# Fitting a minibinder to a Bacteroidales acyltransferase

The surface this binder covers is a stretch of strands and loops on an acyltransferase from Bacteroidales. The strands display hydrophobic side chains, the loops are rich in glycine and serine, and positive charges flank the site. The 91-residue minibinder meets it with two helices and the loop between them. Every structure and binding outcome here is a computational prediction, not a measurement.

Target sequence: MGDIIIGDYTHVTSRVKLVGPVTLGNYVTIGSGAQITGLTHNYMDINRPIAKQGVTPNRTVVEDDVWIGGNSCINQGITIGTHCIIASGSVVTKSVPPYSVVGGNPARILKQYDFDKKEWVKVQKK

Starting binder: MKSKKEIIEEGLGYMDRFFKAEYELLMQFLEEDDEDYDEIVRQVKKAIKSMVKDDSLLYYSILKSQGIDISKEEFENMVKDIMGDFMKILN

A model of the two together, with the target as the first chain:
């Protein structure tokens, strides 16, 4: 239900909050104060307080070789693809494809590796 | 045998190196002509500055709970000595 799976060579530093279900792969570094959550609160019954409606698990997965900057917040049900960097202080509300650099609140992709060009390219703000 | 001061300095040194590594890793990918460069850099600096503060306060609390006799003023001076140059970059 609220399980936490952590791969090899992964560093979880101080004040990190992991609220399962969460999977962290290998070679993941999570900066201080980051929060990664795999649950959401139920809210649909307007006749009861949200706090009394329970939670729904929605696993968050951090794949191999990811750096999550400190004080970042990763929402439930998020997959962060391999070889990504999450800038410190970001709020990640959508899954992140592999080989990406994201930042902001809400986070957006700032750079992505282009396999045809074999280089990191800027991703324009929408 | 390590002195009280040396033990505290080792912990602060580790924090300094870790925070610098996080800052430097991200700054590799940001260029001054990127859209939102100033906003993202400000966000990163603010986040790391907050991490320095919160982790230092946690460390001080741990030292006090272990009975180590150090005043808050003395500890804050050690933080400035070890992390001060990096903290200037974050401003």
């Amino acid at each position: 239900m609220g399980d936490i799976i952590i791969g090899d060579y992964t560093h979880v530093t101080s004040r990190v909050k992991l609220v399962g279900p969460v999977t962290l792969g290998n070679y993941v570094t999570i900066g201080s104060g980051a929060q990664i959550t795999g649950l959401t609160h139920n809210y649909m019954d307007i006749n009861r307080p949200i706090a009394k409606q329970g939670v729904t698990p929605n696993r968050t997965v951090v794949e191999d070789d990811v750096w999550i900057g400190g004080n970042s917040c990763i929402n439930q049900g998020i997959t962060i693809g391999t070889h990504c960097i999450i800038a410190s202080g970001s709020v990640v509300t959508k899954s992140v494809p592999p080989y990406s650099v994201v930042g902001g609140n809400p986070a957006r992709i700032l750079k992505q590796y282009d396999f045809d060009k074999k280089e990191w390219v800027k991703v324009q703000k929408k | 045998m390590k002195s009280k001061k040396e033990i505290i300095e080792e912990g602060l040194g580790y924090m300094d190196r870790f925070f610098k590594a996080e800052y430097e890793l991200l700054m590799q990918f940001l260029e001054e002509d990127d859209e939102d460069y100033d906003e993202i850099v400000r966000q990163v600096k603010k986040a790391i500055k907050s991490m320095v503060k919160d982790d230092s306060l946690l460390y001080y609390s741990i030292l006090k709970s272990q009975g180590i006799d150090i005043s808050k003023e003395e500890f804050e001076n050690m933080v400035k000595d070890i992390m001060g140059d990096f903290m200037k970059i974050l401003n």

The binder's first helix lies against the target's Trp67 and Ile85, its connecting loop sits by the target's Lys111 and Lys122, and its second helix runs past the target's Leu110 and Ser88 to Arg15. Each variant is built on, and compared with, the working design, meaning the best one so far. All substitutions are in the binder.

1. How would Leu30Ile/Ile40Leu change the interaction with the target? Result: It likely wouldn't change it. Binder Leu30, in the first helix, only grazes the target's Leu110, and isoleucine makes no lasting contact. In the second helix, Leu40 rests on Leu110 as Ile40 does, so the hydrophobic pairing survives. The starting design stays.

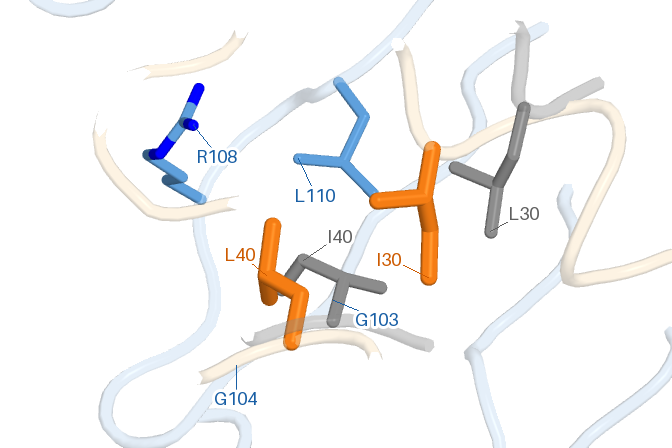
Leu30Ile/Ile40Leu near the target's Arg108 and Leu110, with old side chains in gray, new ones in orange and target residues in blue. Dashes in these pictures mark polar contacts in a single prediction; the text counts only contacts that most of the models share.

2. What's the likely effect of Phe18Asn/Glu22Lys? Result: Likely a large loss in binding. In the first helix, Phe18 covers the target's Thr13, Thr29, Gly31 and Trp67, while Glu22 lies against Trp67 and hydrogen-bonds to Ser88 and the Gly70 backbone. The variant cannot be placed reliably on the target. Losing an aromatic ring or reversing a charge could each be responsible, and the pair is dropped.

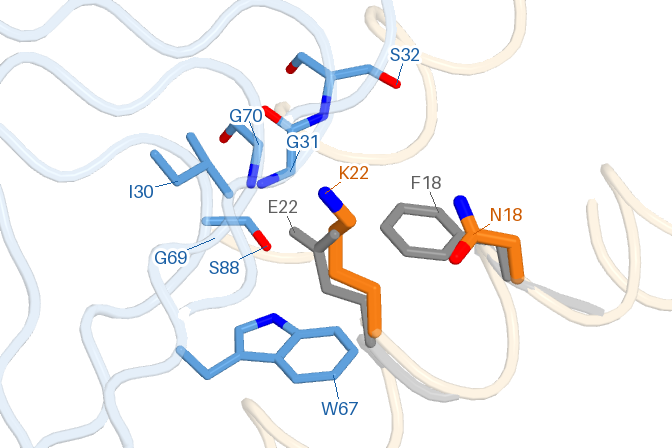
Phe18Asn/Glu22Lys overlaid on the working design's pose, with the target's Gly31, Trp67, Gly70 and Ser88.

3. Does Asp36Lys/Ala47Gly give better affinity than the working design has? Result: No, far poorer predicted affinity. Both positions are in the second helix, where Asp36 forms salt bridges with the target's Arg108 and Lys125, and Ala47 nestles against Ser88. Again the binding pose is uncertain. Lysine may be repelled by its positive neighbors, and glycine may loosen the helix, so neither is kept.

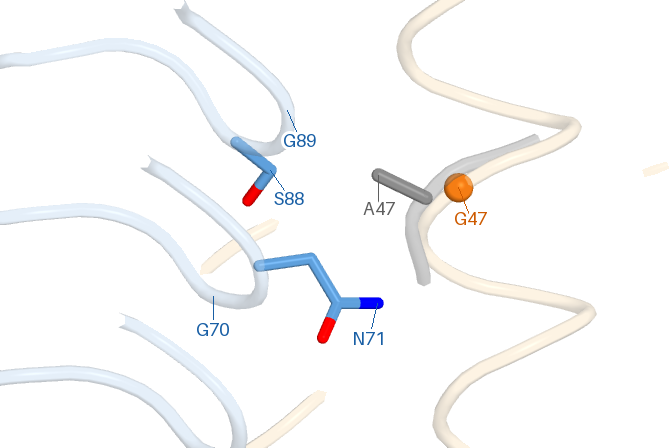
Ala47Gly beside the target's Gly70, Asn71 and Ser88.

4. Does Leu58Tyr weaken or strengthen the binder's grip? Result: Neither, the modelled grip is essentially unchanged. Leu58, far along the second helix, leans on the target's Arg15, whereas tyrosine leans on Ser14. One contact at the edge seems to substitute for another, and the working design keeps leucine.

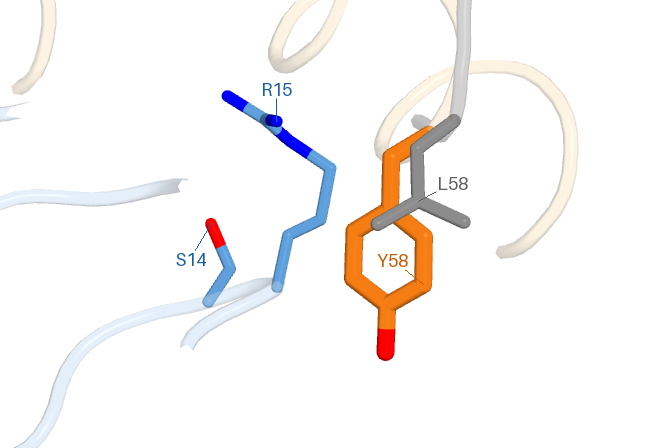
Leu58Tyr with the target's Ser14 and Arg15.

5. Is Leu25Met better, worse or a tie? Result: A predicted tie. Leucine and methionine both reach from the first helix to the target's Trp67 and Ile85. This patch apparently accepts either hydrophobic side chain, and Leu25 stays.

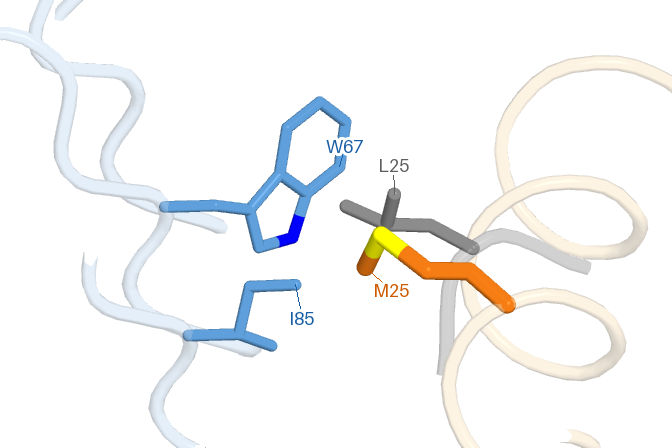
Leu25Met with the target's Trp67 and Ile85.

6. Is it true that Val44Thr would leave binding unaffected? Result: No, binding is predicted to rise greatly. Valine and threonine, in the second helix, both merely brush the target's Ala87 and Ser88, so the local contacts don't explain the gain. A hydroxyl may suit this polar loop better than a methyl group. Elsewhere, binder Asp36 takes up a salt bridge to the target's Lys122 as Asp33 loses one, and binder Tyr37 gains a hydrogen bond to the target's Leu110 backbone. This becomes the working design.

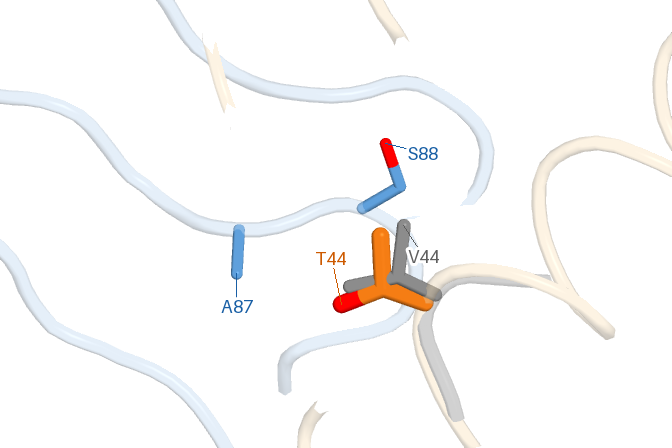
Val44Thr beside the target's Ala87 and Ser88.

7. How would Ile40Val/Gln43Thr change the interaction? Result: It is predicted to weaken it greatly. Val40 still meets the target's Leu110. Gln43, however, reaches from the second helix to hydrogen-bond with the backbone of the target's Ser88 and Gly89 and lie against Gly104, while the shorter threonine hardly reaches the loop. That lost reach is the likelier cause, though it is not tested alone. The pair is discarded.

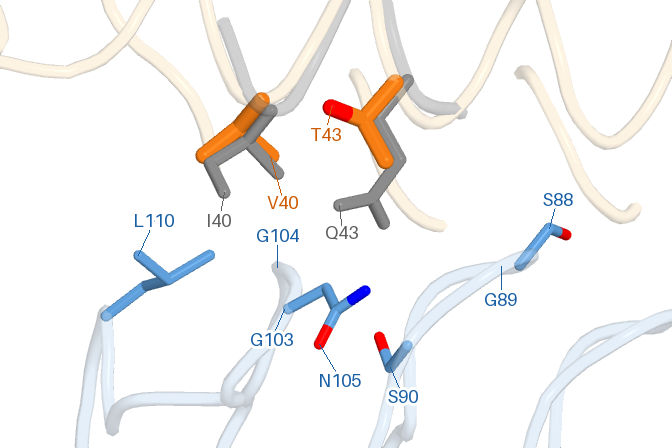
Ile40Val/Gln43Thr with the target's Ser88, Gly89, Gly104 and Leu110.

8. What's the likely effect of Leu30Ile on its own? Result: Likely a loss in binding. The faint contact with the target's Leu110 disappears, and binder Gln43 trades a backbone hydrogen bond at the target's Ser88 for one at Asn105. The branched isoleucine may shift the helices, but the same substitution was part of a tie in variant 1, so its cost seems to depend on context. Leu30 stays.

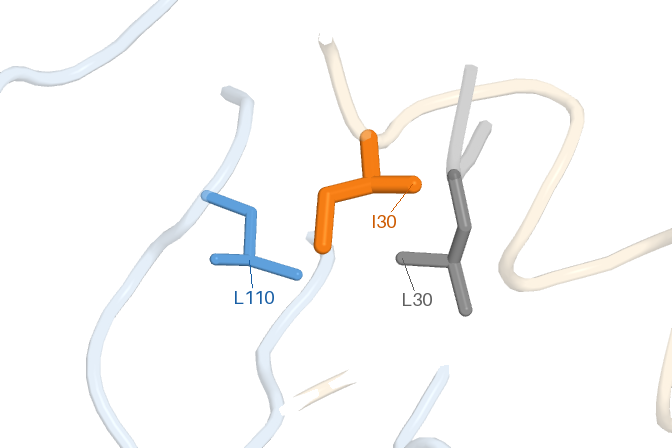
Leu30Ile near the target's Leu110.

9. Does Phe29Met/Asp36Arg improve on the working design's affinity? Result: No, the computed affinity is far poorer. Late in the first helix, methionine keeps Phe29's contacts with the target's Ile85 and Val101 but loses Trp120. Arginine gives up Asp36's salt bridges to the target's Arg108 and Lys122 and puts a positive charge next to Lys122. Repulsion is a plausible cause, consistent with variant 3. Neither substitution is retained.

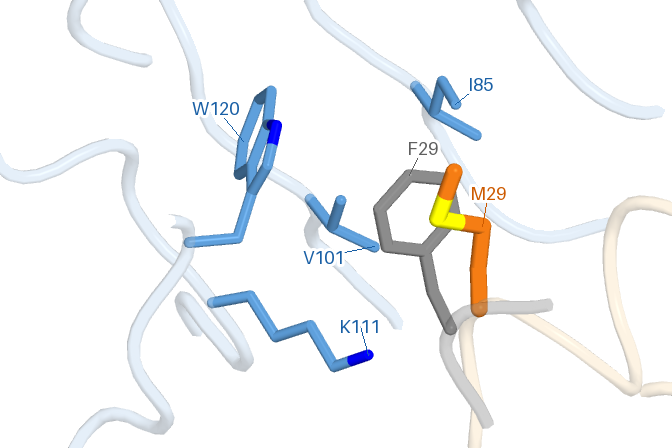
Phe29Met with the target's Ile85, Val101, Lys111 and Trp120.

10. Does Ala47Thr/Asp54Leu loosen or tighten the grip? Result: It loosens the modelled grip considerably. Threonine presses on the target's Asn71 and Ser88 but lacks the backbone hydrogen bond that Ala47 makes to Asn71. Further along the second helix, leucine still touches the target's Arg15 but cannot replace Asp54's salt bridge. Crowding, the lost charge or both may be at work, and the working design stands.

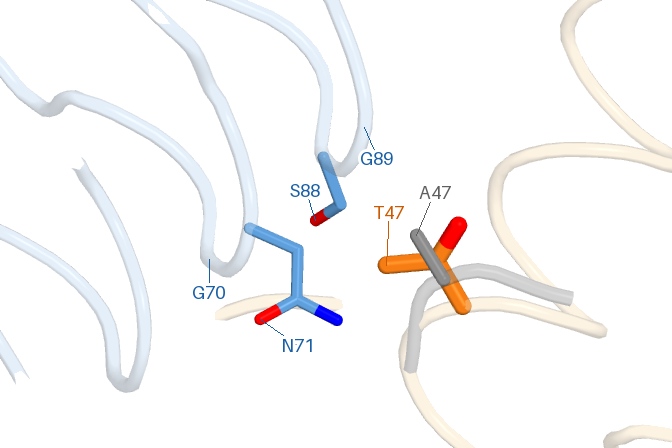
Ala47Thr with the target's Gly70, Asn71 and Ser88.

11. Does Phe18Leu/Asp34Gln come out better, worse or tied? Result: Worse, by prediction. Leucine holds none of Phe18's contacts with the target's Thr13, Gly31 and Trp67, perhaps because it lacks the ring's reach. In the connecting loop, glutamine swaps Asp34's salt bridge to the target's Lys122 for simple contact and a hydrogen bond to the Val123 backbone. Either loss could matter, and both substitutions are left behind.

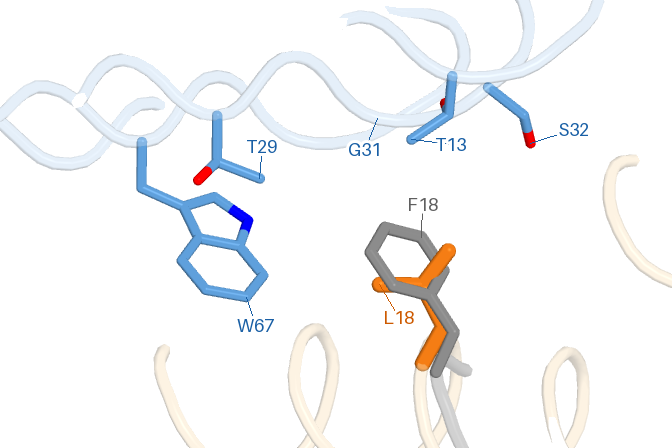
Phe18Leu with the target's Thr13, Gly31 and Trp67.

12. Would Phe29Ala/Tyr37Leu leave binding unaffected? Result: Yes, predicted binding is essentially unaffected. Alanine gives up Phe29's contacts with the target's Ile85 and Trp120 but still touches Val101, and its backbone hydrogen-bonds to Lys111. Of Tyr37's interactions with the target's Leu110, Lys111 and Lys122, leucine keeps only the packing against Leu110. These two rings appear dispensable, though the working design retains them after this tie.

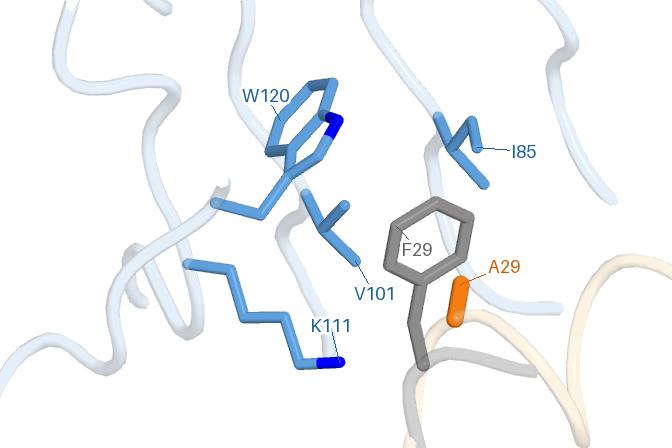
Phe29Ala with the target's Ile85, Val101, Lys111 and Trp120.

13. How would Leu26Ile/Phe29Ala change the interaction? Result: It is expected to strengthen it. Ile26, in the first helix, sits on the target's Ala87 and Ser88 just as leucine does, and Ala29 behaves as in the previous variant. Binder Glu22 gains a hydrogen bond to the target's Trp67, and binder Ile48 now touches Ser88. The helices may settle more snugly, but neither substitution can take sole credit. Both enter the working design.

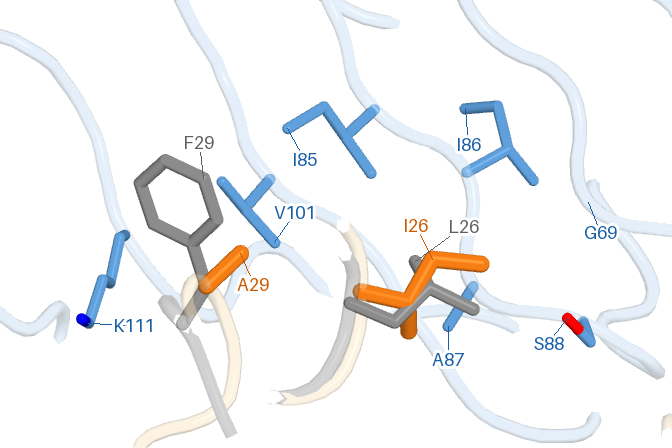
Leu26Ile/Phe29Ala with the target's Ala87, Ser88, Val101 and Lys111.

14. What's the likely effect of Ala21Lys/Ile48His? Result: Likely a gain in binding. Ala21, in the first helix, has no lasting contact, while lysine's long chain reaches the target's Trp67. In the second helix, histidine turns Ile48's nonpolar contact with the target's Ser88 into a hydrogen bond, and binder Glu22 loses its own bond to that serine. Either new contact could help, and both substitutions are carried forward.

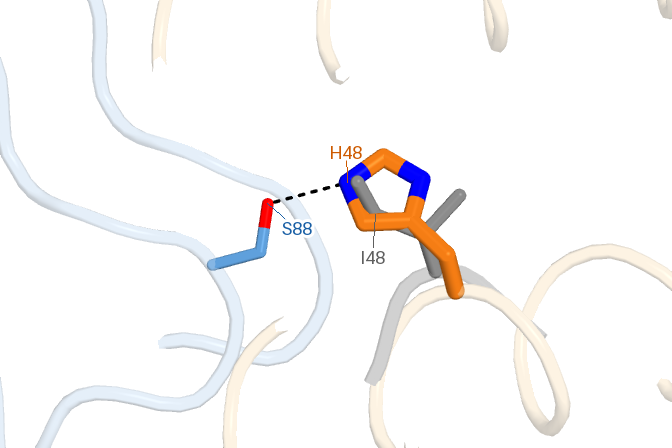
Ile48His with the target's Ser88.

15. Does Glu32Ala/Ile40Val give better affinity than the working design has? Result: No, about equal predicted affinity. Position 32, in the connecting loop, has no stable contact with either side chain. Valine keeps Ile40's contacts with the target's Gly103 and Leu110, which points further toward Gln43Thr as the problem in variant 7. The working design is unchanged.

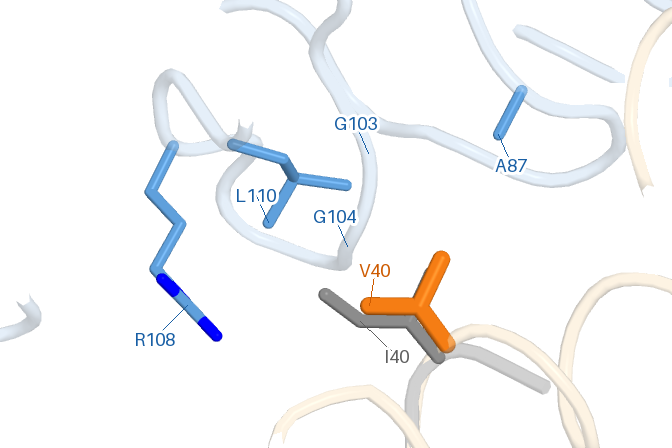
Ile40Val with the target's Gly103 and Leu110.

16. Does Phe18Met/Ile40Val weaken or strengthen the grip? Result: It weakens the modelled grip. Methionine fails to hold Phe18's contacts with the target's Thr13, Thr29, Gly31 and Trp67, while Val40 again keeps Gly103 and Leu110. Since valine was tolerated in variant 15, the missing ring is the probable cause. The pair is not adopted.

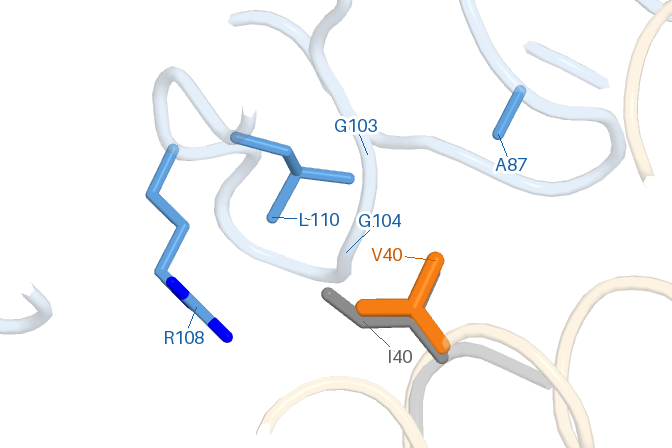
Ile40Val beside the target's Gly103, Gly104 and Leu110.

The best design overall is variant 14, which carries Ala21Lys/Leu26Ile/Phe29Ala/Val44Thr/Ile48His. It is predicted to bind far better than the starting binder, with a confidently modelled interface.

Final binder: MKSKKEIIEEGLGYMDRFFKKEYELIMQALEEDDEDYDEIVRQTKKAHKSMVKDDSLLYYSILKSQGIDISKEEFENMVKDIMGDFMKILN

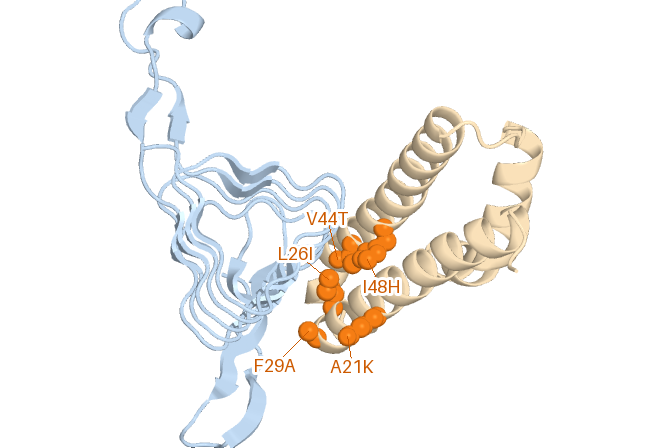
The final complex, with the target in pale blue, the binder in pale orange and the side chains that differ from the start as orange spheres.

What does this target want from a binder? Around its Trp67, the predictions favor an aromatic ring at binder position 18, glutamate at 22 and a hydrophobic side chain at 25. Along its Ser88 loop, they favor glutamine's reach at 43, alanine at 47 and threonine at 44, the only substitution to bring a large predicted gain by itself. Ile26 with Ala29, and Lys21 with His48, are favored as pairs. Leucine, isoleucine and valine all seem acceptable at 40, against the target's Leu110.

At the flanks, the predictions favor acidic residues: binder Asp34 and Asp36 by the target's Lys122 and Arg108, and binder Asp54 and Asp55 by its Arg15. They argue against a positive charge at 36, removing the ring at 18, shortening 43 or neutralizing 54, although each of these was tried only alongside another substitution.